# Substitutions in a minibinder against a HIT family hydrolase

The target was a HIT family hydrolase from the Parcubacteria group.

Target sequence: MSNGDCLFCQIINGQAPANKVYEDENVIAILDIHPVSLGHTLIVPKKHSMNMLDADDVVLQSMILATKKIAQAILEGLGYDAFNLELNNGRIAGQIIPHLHWHIVPRTAEDGLQHWPGKSYKAGEAEEIINKIKAKLS

Starting minibinder: DPLDRYRGLSLDEYRDVVEQAKAQARRELDPDDPAQRRAYENTVDDLDVLMENVERHPKDRRSRPARAVQYIALAIDEGTLTLEKIQDALISA

Predicted complex (target, then binder):
Amino acid sequence: MSNGDCLFCQIINGQAPANKVYEDENVIAILDIHPVSLGHTLIVPKKHSMNMLDADDVVLQSMILATKKIAQAILEGLGYDAFNLELNNGRIAGQIIPHLHWHIVPRTAEDGLQHWPGKSYKAGEAEEIINKIKAKLS
Amino acid sequence: DPLDRYRGLSLDEYRDVVEQAKAQARRELDPDDPAQRRAYENTVDDLDVLMENVERHPKDRRSRPARAVQYIALAIDEGTLTLEKIQDALISA
């Protein structure tokens, strides 16, 4: 769908400015412009892929390894003890720009961010779900 | 937080904000110019997806999509809305 004119591709190609904190052969990391918390960082692969399921395994490996380095630097440099790694994969999950990216969101005890509500399985429901998932992994 | 005053806007008001953003994109990107057409279409599509996400969780006014619309609303109120600010909001969503 989106390619060379998407906003992340423009940033990667130097056609739009960004607050870059990291770059290597496969990945760029930029500060979120309207951060959830100070240091909120986007991890963006340079190769355009729509989402995680569309991306090459090598690209995903590069992203997660870069995330480990960058998250450590954020925690040490800014004085945090915790972070979330968040991926919105698909429009329904909140992916707005169709270029794979995920978020490092630093956390503090007082940040007031709310958790997702949970559900419970009914009798037999978990086993049914497990079987359906396992049927697709082979 | 300067966006807090926009949490109370109705869904119709959020839609109006997004439509104003599309109008601003139309003023700054010419869809009849081949060099700008894809960027215009992508901006409109991204704004539609943004609003779809707000509508899917209409009471969650602290979500990144909701806050992106609130940022655009603030820029409209201040008279400072630009294509760049629309793009910034989309990236932050």

All structures and binding outcomes described here were computed, and none came from measurement.

## Helix 4 and the periphery

The first variant, Q87E/D88E, changed binder residues resting on target L7 and I33. Here the substitutions kept predicted binding about level with the template, the best design so far, which was replaced only when a variant surpassed it. Both glutamates kept those contacts, suggesting that these positions tolerated charge.

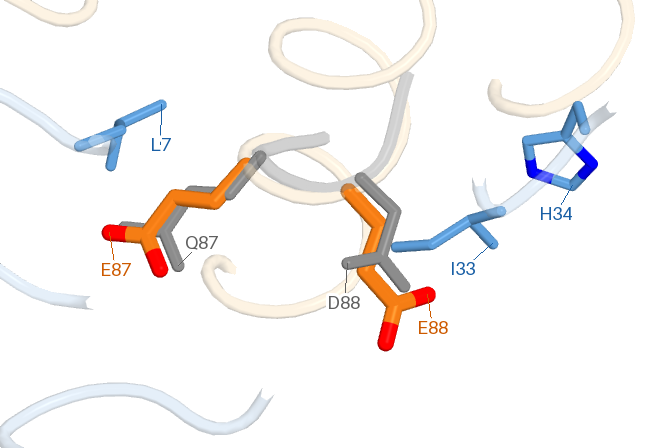
Q87E/D88E beside target L7, I33 and H34, with old side chains gray, new ones orange and target residues blue. These views use one predicted model apiece and draw its polar contacts as dashes; only those that persist from model to model count as bonds in the text.

D46E/L90I altered an aspartate grazing target I96, I97 and P98 and a leucine against target L7. The modelled association was about as strong as the template's. E46 met target I96 and I90 moved to target I97, but binder N53 and A93 left I96, so gains and losses may have cancelled.

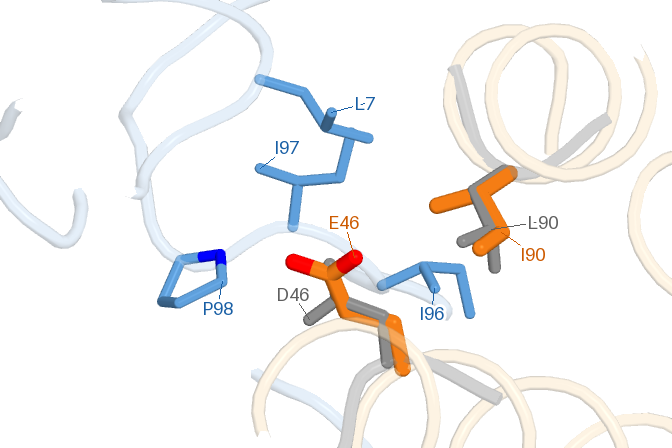
D46E/L90I with target L7, I96, I97 and P98.

H57N/K59G replaced loop residues without stable target contacts. Benchmarked against the template, it ranked about equally for predicted binding. The new residues likewise stayed clear of the target.

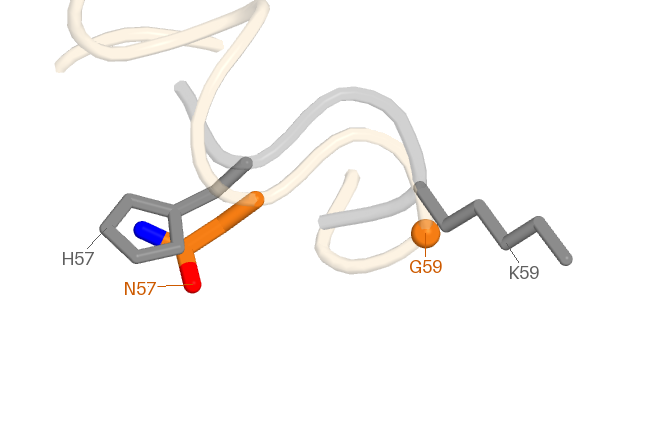
H57N/K59G, with no target residue near enough to draw.

## Around target H34 and I96

D46Y/S92L changed the same aspartate and a serine hydrogen-bonded to target D32 and the H34 backbone. The pair lowered predicted binding. Y46 lay against target P98 and L92 against I33 and H34, while the salt bridge from binder E52 to target R91 disappeared. Leucine cannot form the serine's side-chain hydrogen bonds, a plausible cost.

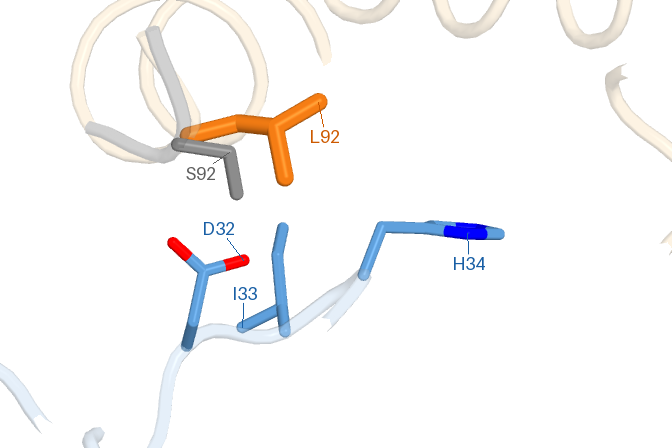
S92L with target D32, I33 and H34.

T43I/Y71R replaced a threonine lacking steady contact and a tyrosine resting on target H34. The computed interaction was stronger, and this variant became the template. R71 stayed against H34 and added a hydrogen bond, while I43 had no stable partner. Arginine's long, hydrogen-donating side chain probably suited the histidine, although its effect was not isolated.

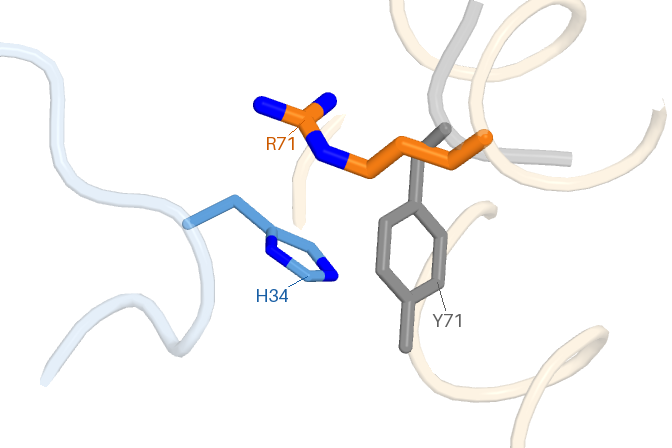
Y71R with target H34.

In N53Y/I91L, the asparagine had touched target I96 and bonded to the R91 backbone, and the isoleucine had contacted target L7, F8 and I97. The variant ranked above the template for predicted binding and replaced it. Y53 settled on target G94, and L91 additionally reached target I11, perhaps fitting this hydrophobic patch better. Binder R64 gained contacts with target V36 and the H34 backbone, and binder S92 traded its earlier hydrogen bonds for one to the H34 side chain.

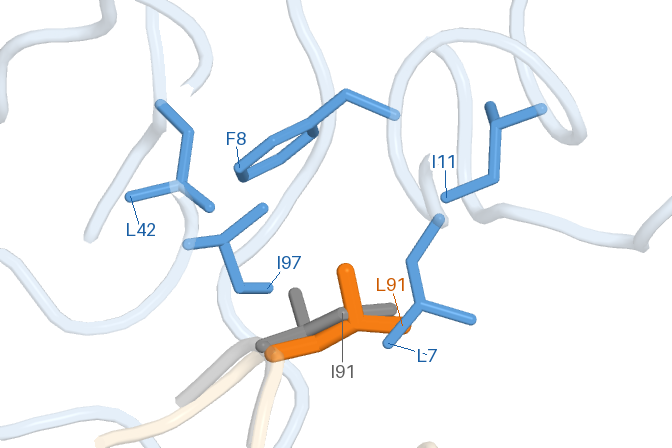
I91L among target L7, F8, I11, L42 and I97.

Q87M/D88F returned to the residues against target L7 and I33. These substitutions reduced expected binding. Both kept their partners without finding others, while binder I43 lost a contact with L7 that it had acquired in the template. Hydrophobic bulk apparently offered little here.

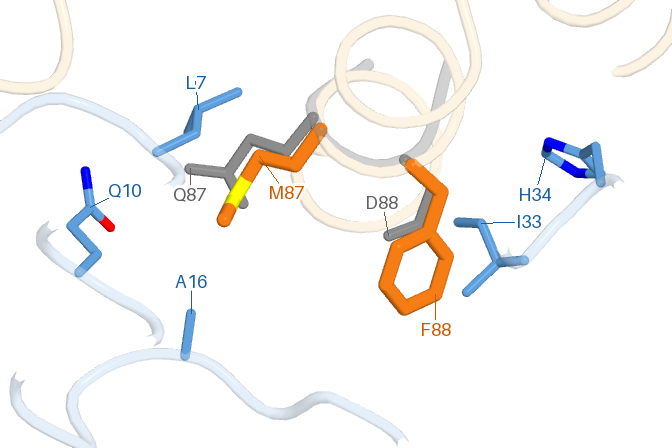
Q87M/D88F with target L7, Q10, A16, I33 and H34.

D45L/A93V changed an aspartate without a steady partner and the binder's terminal alanine, which touched target I96. The modelled association was weaker than the template's. L45 found no partner and V93 remained on I96, but binder S92 lost its hydrogen bond to target H34 and binder I43 left target L7. The branched valine may have disturbed its neighbor.

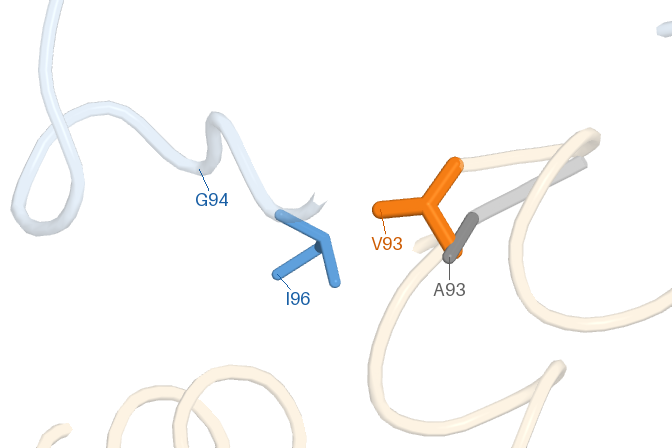
A93V with target G94 and I96.

R38K/R64H/S92H replaced arginines salt-bridged to target D5 and D32, together with the serine bonded to target H34. It ranked far below the template for predicted binding. No reliable complex emerged, so the cause was uncertain, although histidine would lack the reach and dependable charge of R64.

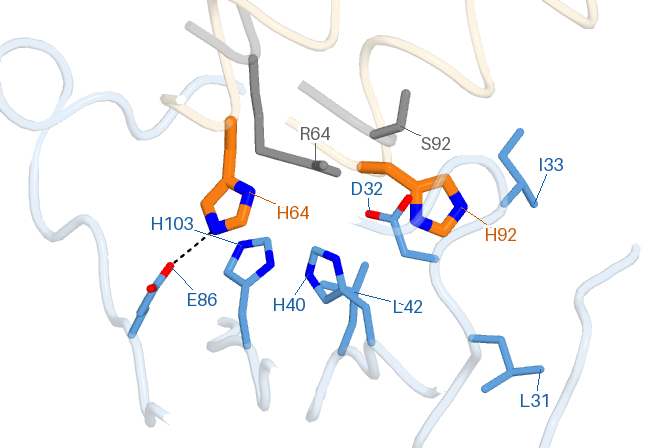
R64H/S92H near target D32, I33, H40, E86 and H103.

## The target's N-terminal region and the binder's C-terminus

In R38A/A39T, the arginine had paired with target D5, which the alanine only brushed. Predicted binding held roughly steady. A38 touched D5 without a salt bridge, and T39 hydrogen-bonded to target Q10. Either the bridge mattered little or the new bond compensated.

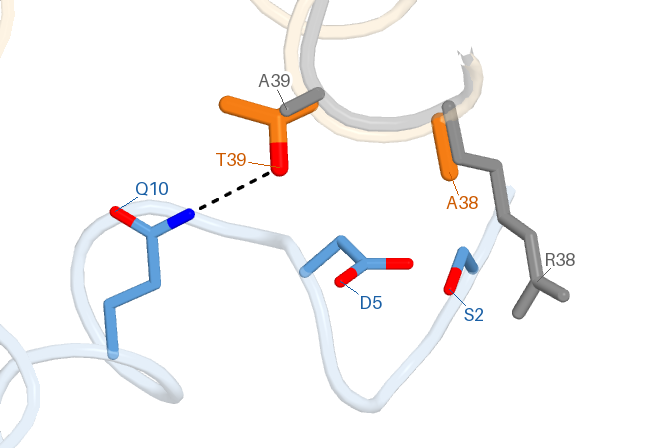
R38A/A39T with target S2, D5 and Q10.

R38A/A93G removed that arginine along with the methyl group against target I96. The computed interaction was weaker than the template's. A38 again touched target D5, while G93 scarcely reached I96. Comparison with the preceding variant pointed to glycine's lost packing and greater flexibility, although T39 was also absent.

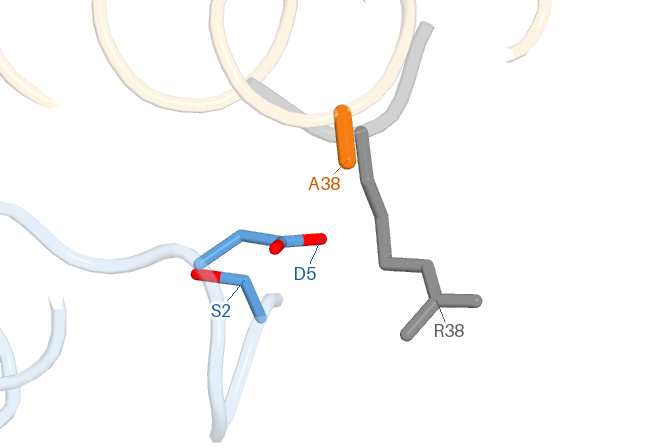
R38A with target S2 and D5.

E52P/L90I/A93E altered residues contacting target R91, L7 and I96, respectively. It ranked much lower for predicted binding and yielded no dependable pose. Since L90I had been tolerated in an earlier pair, the likelier causes were proline, which disrupts helices and removed a salt bridge, or charge beside I96.

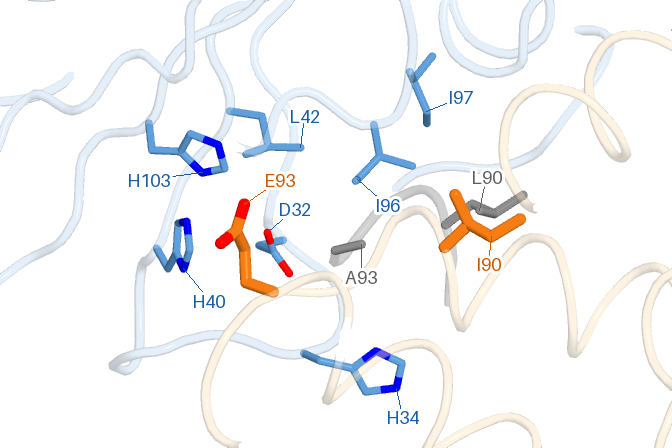
L90I/A93E laid onto the template's pose, near target D32, H34, I96 and I97.

I43Y/D46A/D88L changed residues against target L7, the I96–P98 segment and I33, respectively. Together they sharply lowered predicted binding. Y43 and L88 kept their partners, A46 only skimmed target I96, and binder Q87 gained a hydrogen bond to target Q10. These contacts did not explain so large a decline.

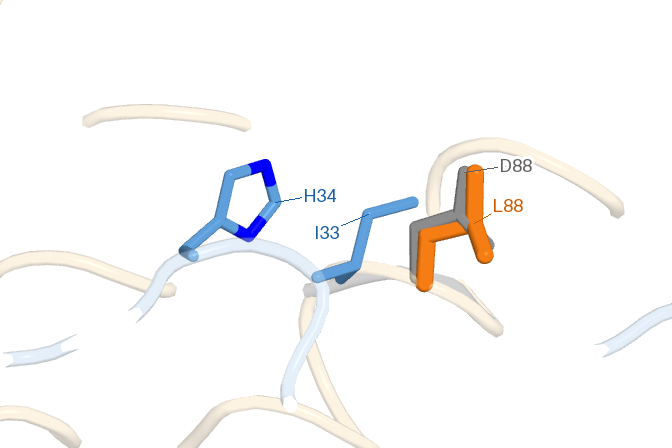
D88L with target I33 and H34.

## The hydrophobic patch and its polar border

R38H/L91W replaced the arginine paired with target D5 and the leucine among target L7, F8, I11 and I97. The expected association was far weaker, with no credible bound arrangement. Because R38 had been removed before without such a collapse, tryptophan crowding the patch was the likelier explanation.

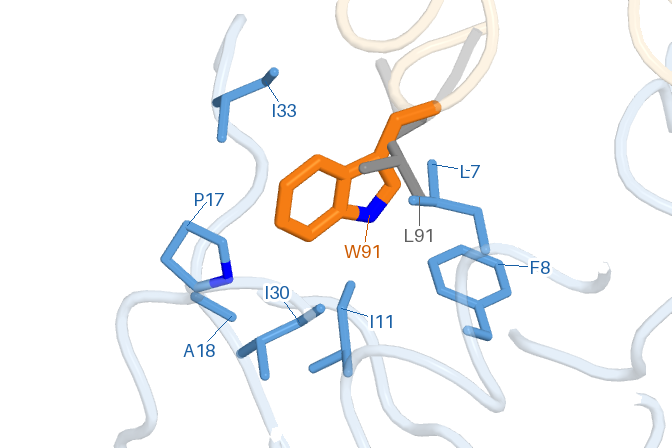
L91W near target L7, F8, I11, I30 and I33.

D46I/R71N changed the aspartate bordering target I96–P98 and the arginine bonded to target H34. It ranked well below the template for predicted binding, a large loss. I46 packed against target I96 and I97, but the shorter N71 touched H34 without hydrogen bonding, and binder R64 abandoned target D32, H34 and V36 for E86. Disruption of this polar network probably outweighed the added packing.

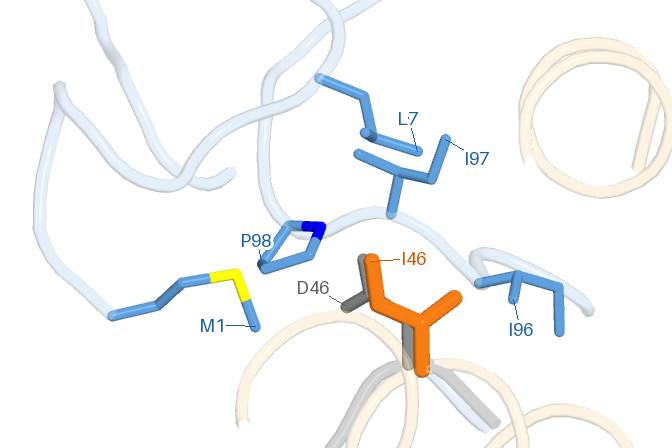
D46I with target M1, L7, I96, I97 and P98.

A39R/D46N/Q87A altered residues that brushed target D5, skirted target I96–P98 and rested on target L7, respectively. The substitutions raised predicted binding and were carried into the template. R39 lay along target Q10 and hydrogen-bonded to Q15, N46 lightly touched target L7 and I96–P98, and A87 retained L7. Arginine's reach and the removal of charge beside hydrophobic residues could both have helped.

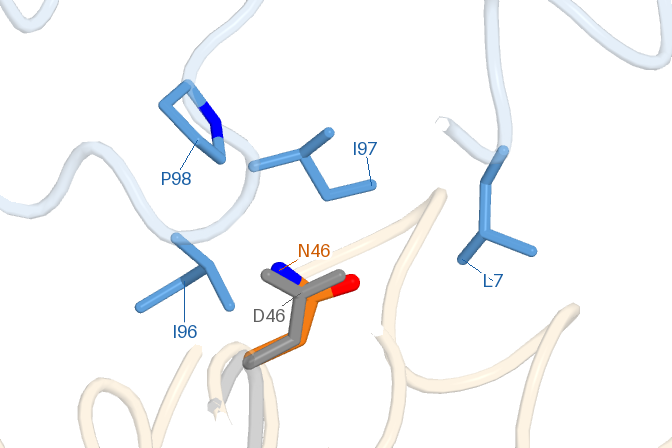
D46N with target L7, I96, I97 and P98.

N46M/V49F enlarged that asparagine and a valine against target R91 and I96. The modelled interaction was weaker than the template's. M46 packed against target M1, L7 and I96–P98, and F49 kept the valine's partners, but binder I43 and A87 lost target L7. The added volume may have displaced them.

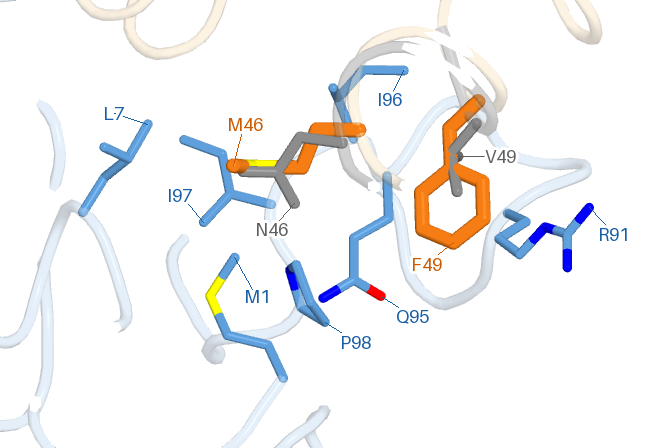
N46M/V49F with target M1, L7, R91 and I96–P98.

E52R/Y53H replaced the glutamate paired with target R91 and the tyrosine on target G94. It ranked lower for predicted binding. R52 had no stable contact, and H53 only grazed target R91, I92 and G94. Repulsion between the arginines and a smaller ring were both plausible causes.

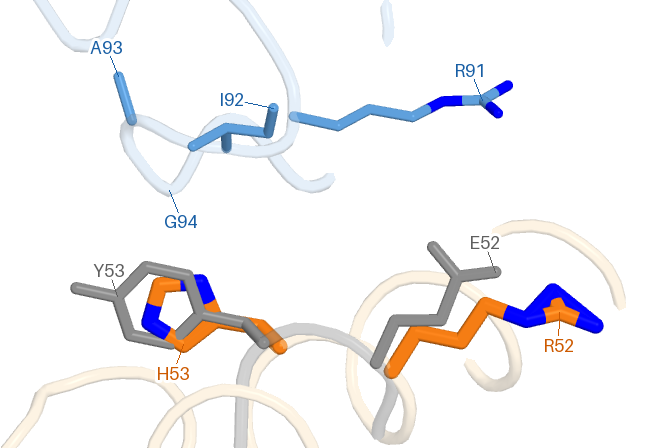
E52R/Y53H with target R91, I92, A93 and G94.

L91K/S92A changed the leucine, now contacting target L7, F8, I11, I33 and I97, and the serine bonded to target H34. Predicted binding fell steeply. K91 lost I11 and I33, A92 touched H34 without a hydrogen bond, and binder N42 lost its bond to the target D5 backbone. Placing charge among hydrophobic residues while removing the hydroxyl was probably costly.

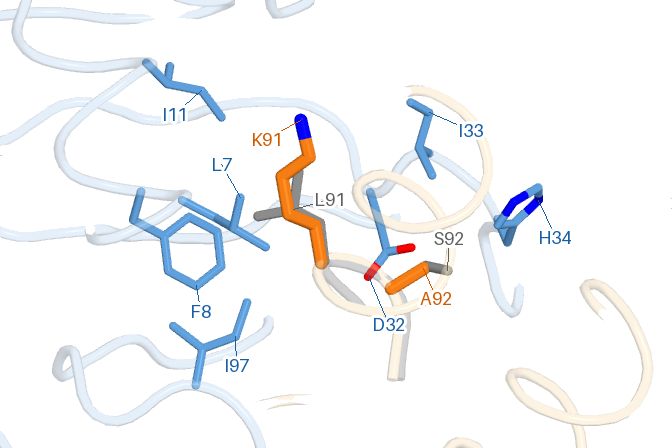
L91K/S92A with target L7, F8, I11, D32, I33, H34 and I97.

## Requirements of the interface

The best design carried A39R/T43I/D46N/N53Y/Y71R/Q87A/I91L. Its interface was modelled with confidence, and its predicted binding far exceeded that of the starting minibinder.

Final sequence: DPLDRYRGLSLDEYRDVVEQAKAQARRELDPDDPAQRRRYENIVDNLDVLMEYVERHPKDRRSRPARAVQRIALAIDEGTLTLEKIADALLSA

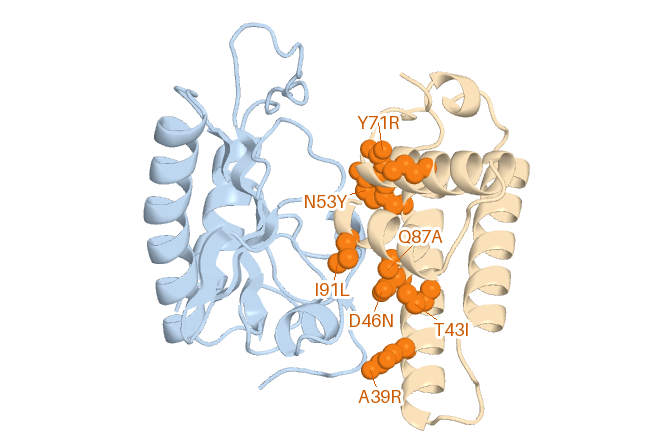
The final complex, with the target pale blue, the binder pale orange and side chains differing from the start shown as orange spheres.

Because substitutions were made in groups, preferences at individual positions remained inferences. The predictions favored a medium-sized aliphatic residue, leucine, at binder position 91 against target L7, F8, I11, I33 and I97. Around it, binder I43, A87 and L90 covered target L7, while binder V49, L50 and A93 covered target I96.

At the polar border, the models favored hydrogen-bond donors at binder R64, R71 and S92 around target D32 and H34, and an acid at binder position 52 opposite target R91. Binder Y53 over target G94 and binder R39 reaching target Q10 and Q15 also accompanied predicted gains, whereas the bridge from binder R38 to target D5 appeared replaceable.

The predictions disfavored great bulk or charge at binder position 91, loss of the serine at 92 or alanine at 93, shorter residues at 64 and 71, and proline or positive charge at 52. Binder positions 46 and 88 fared best with polar side chains despite their hydrophobic neighbors, so added hydrophobic contact alone did not ensure stronger predicted binding.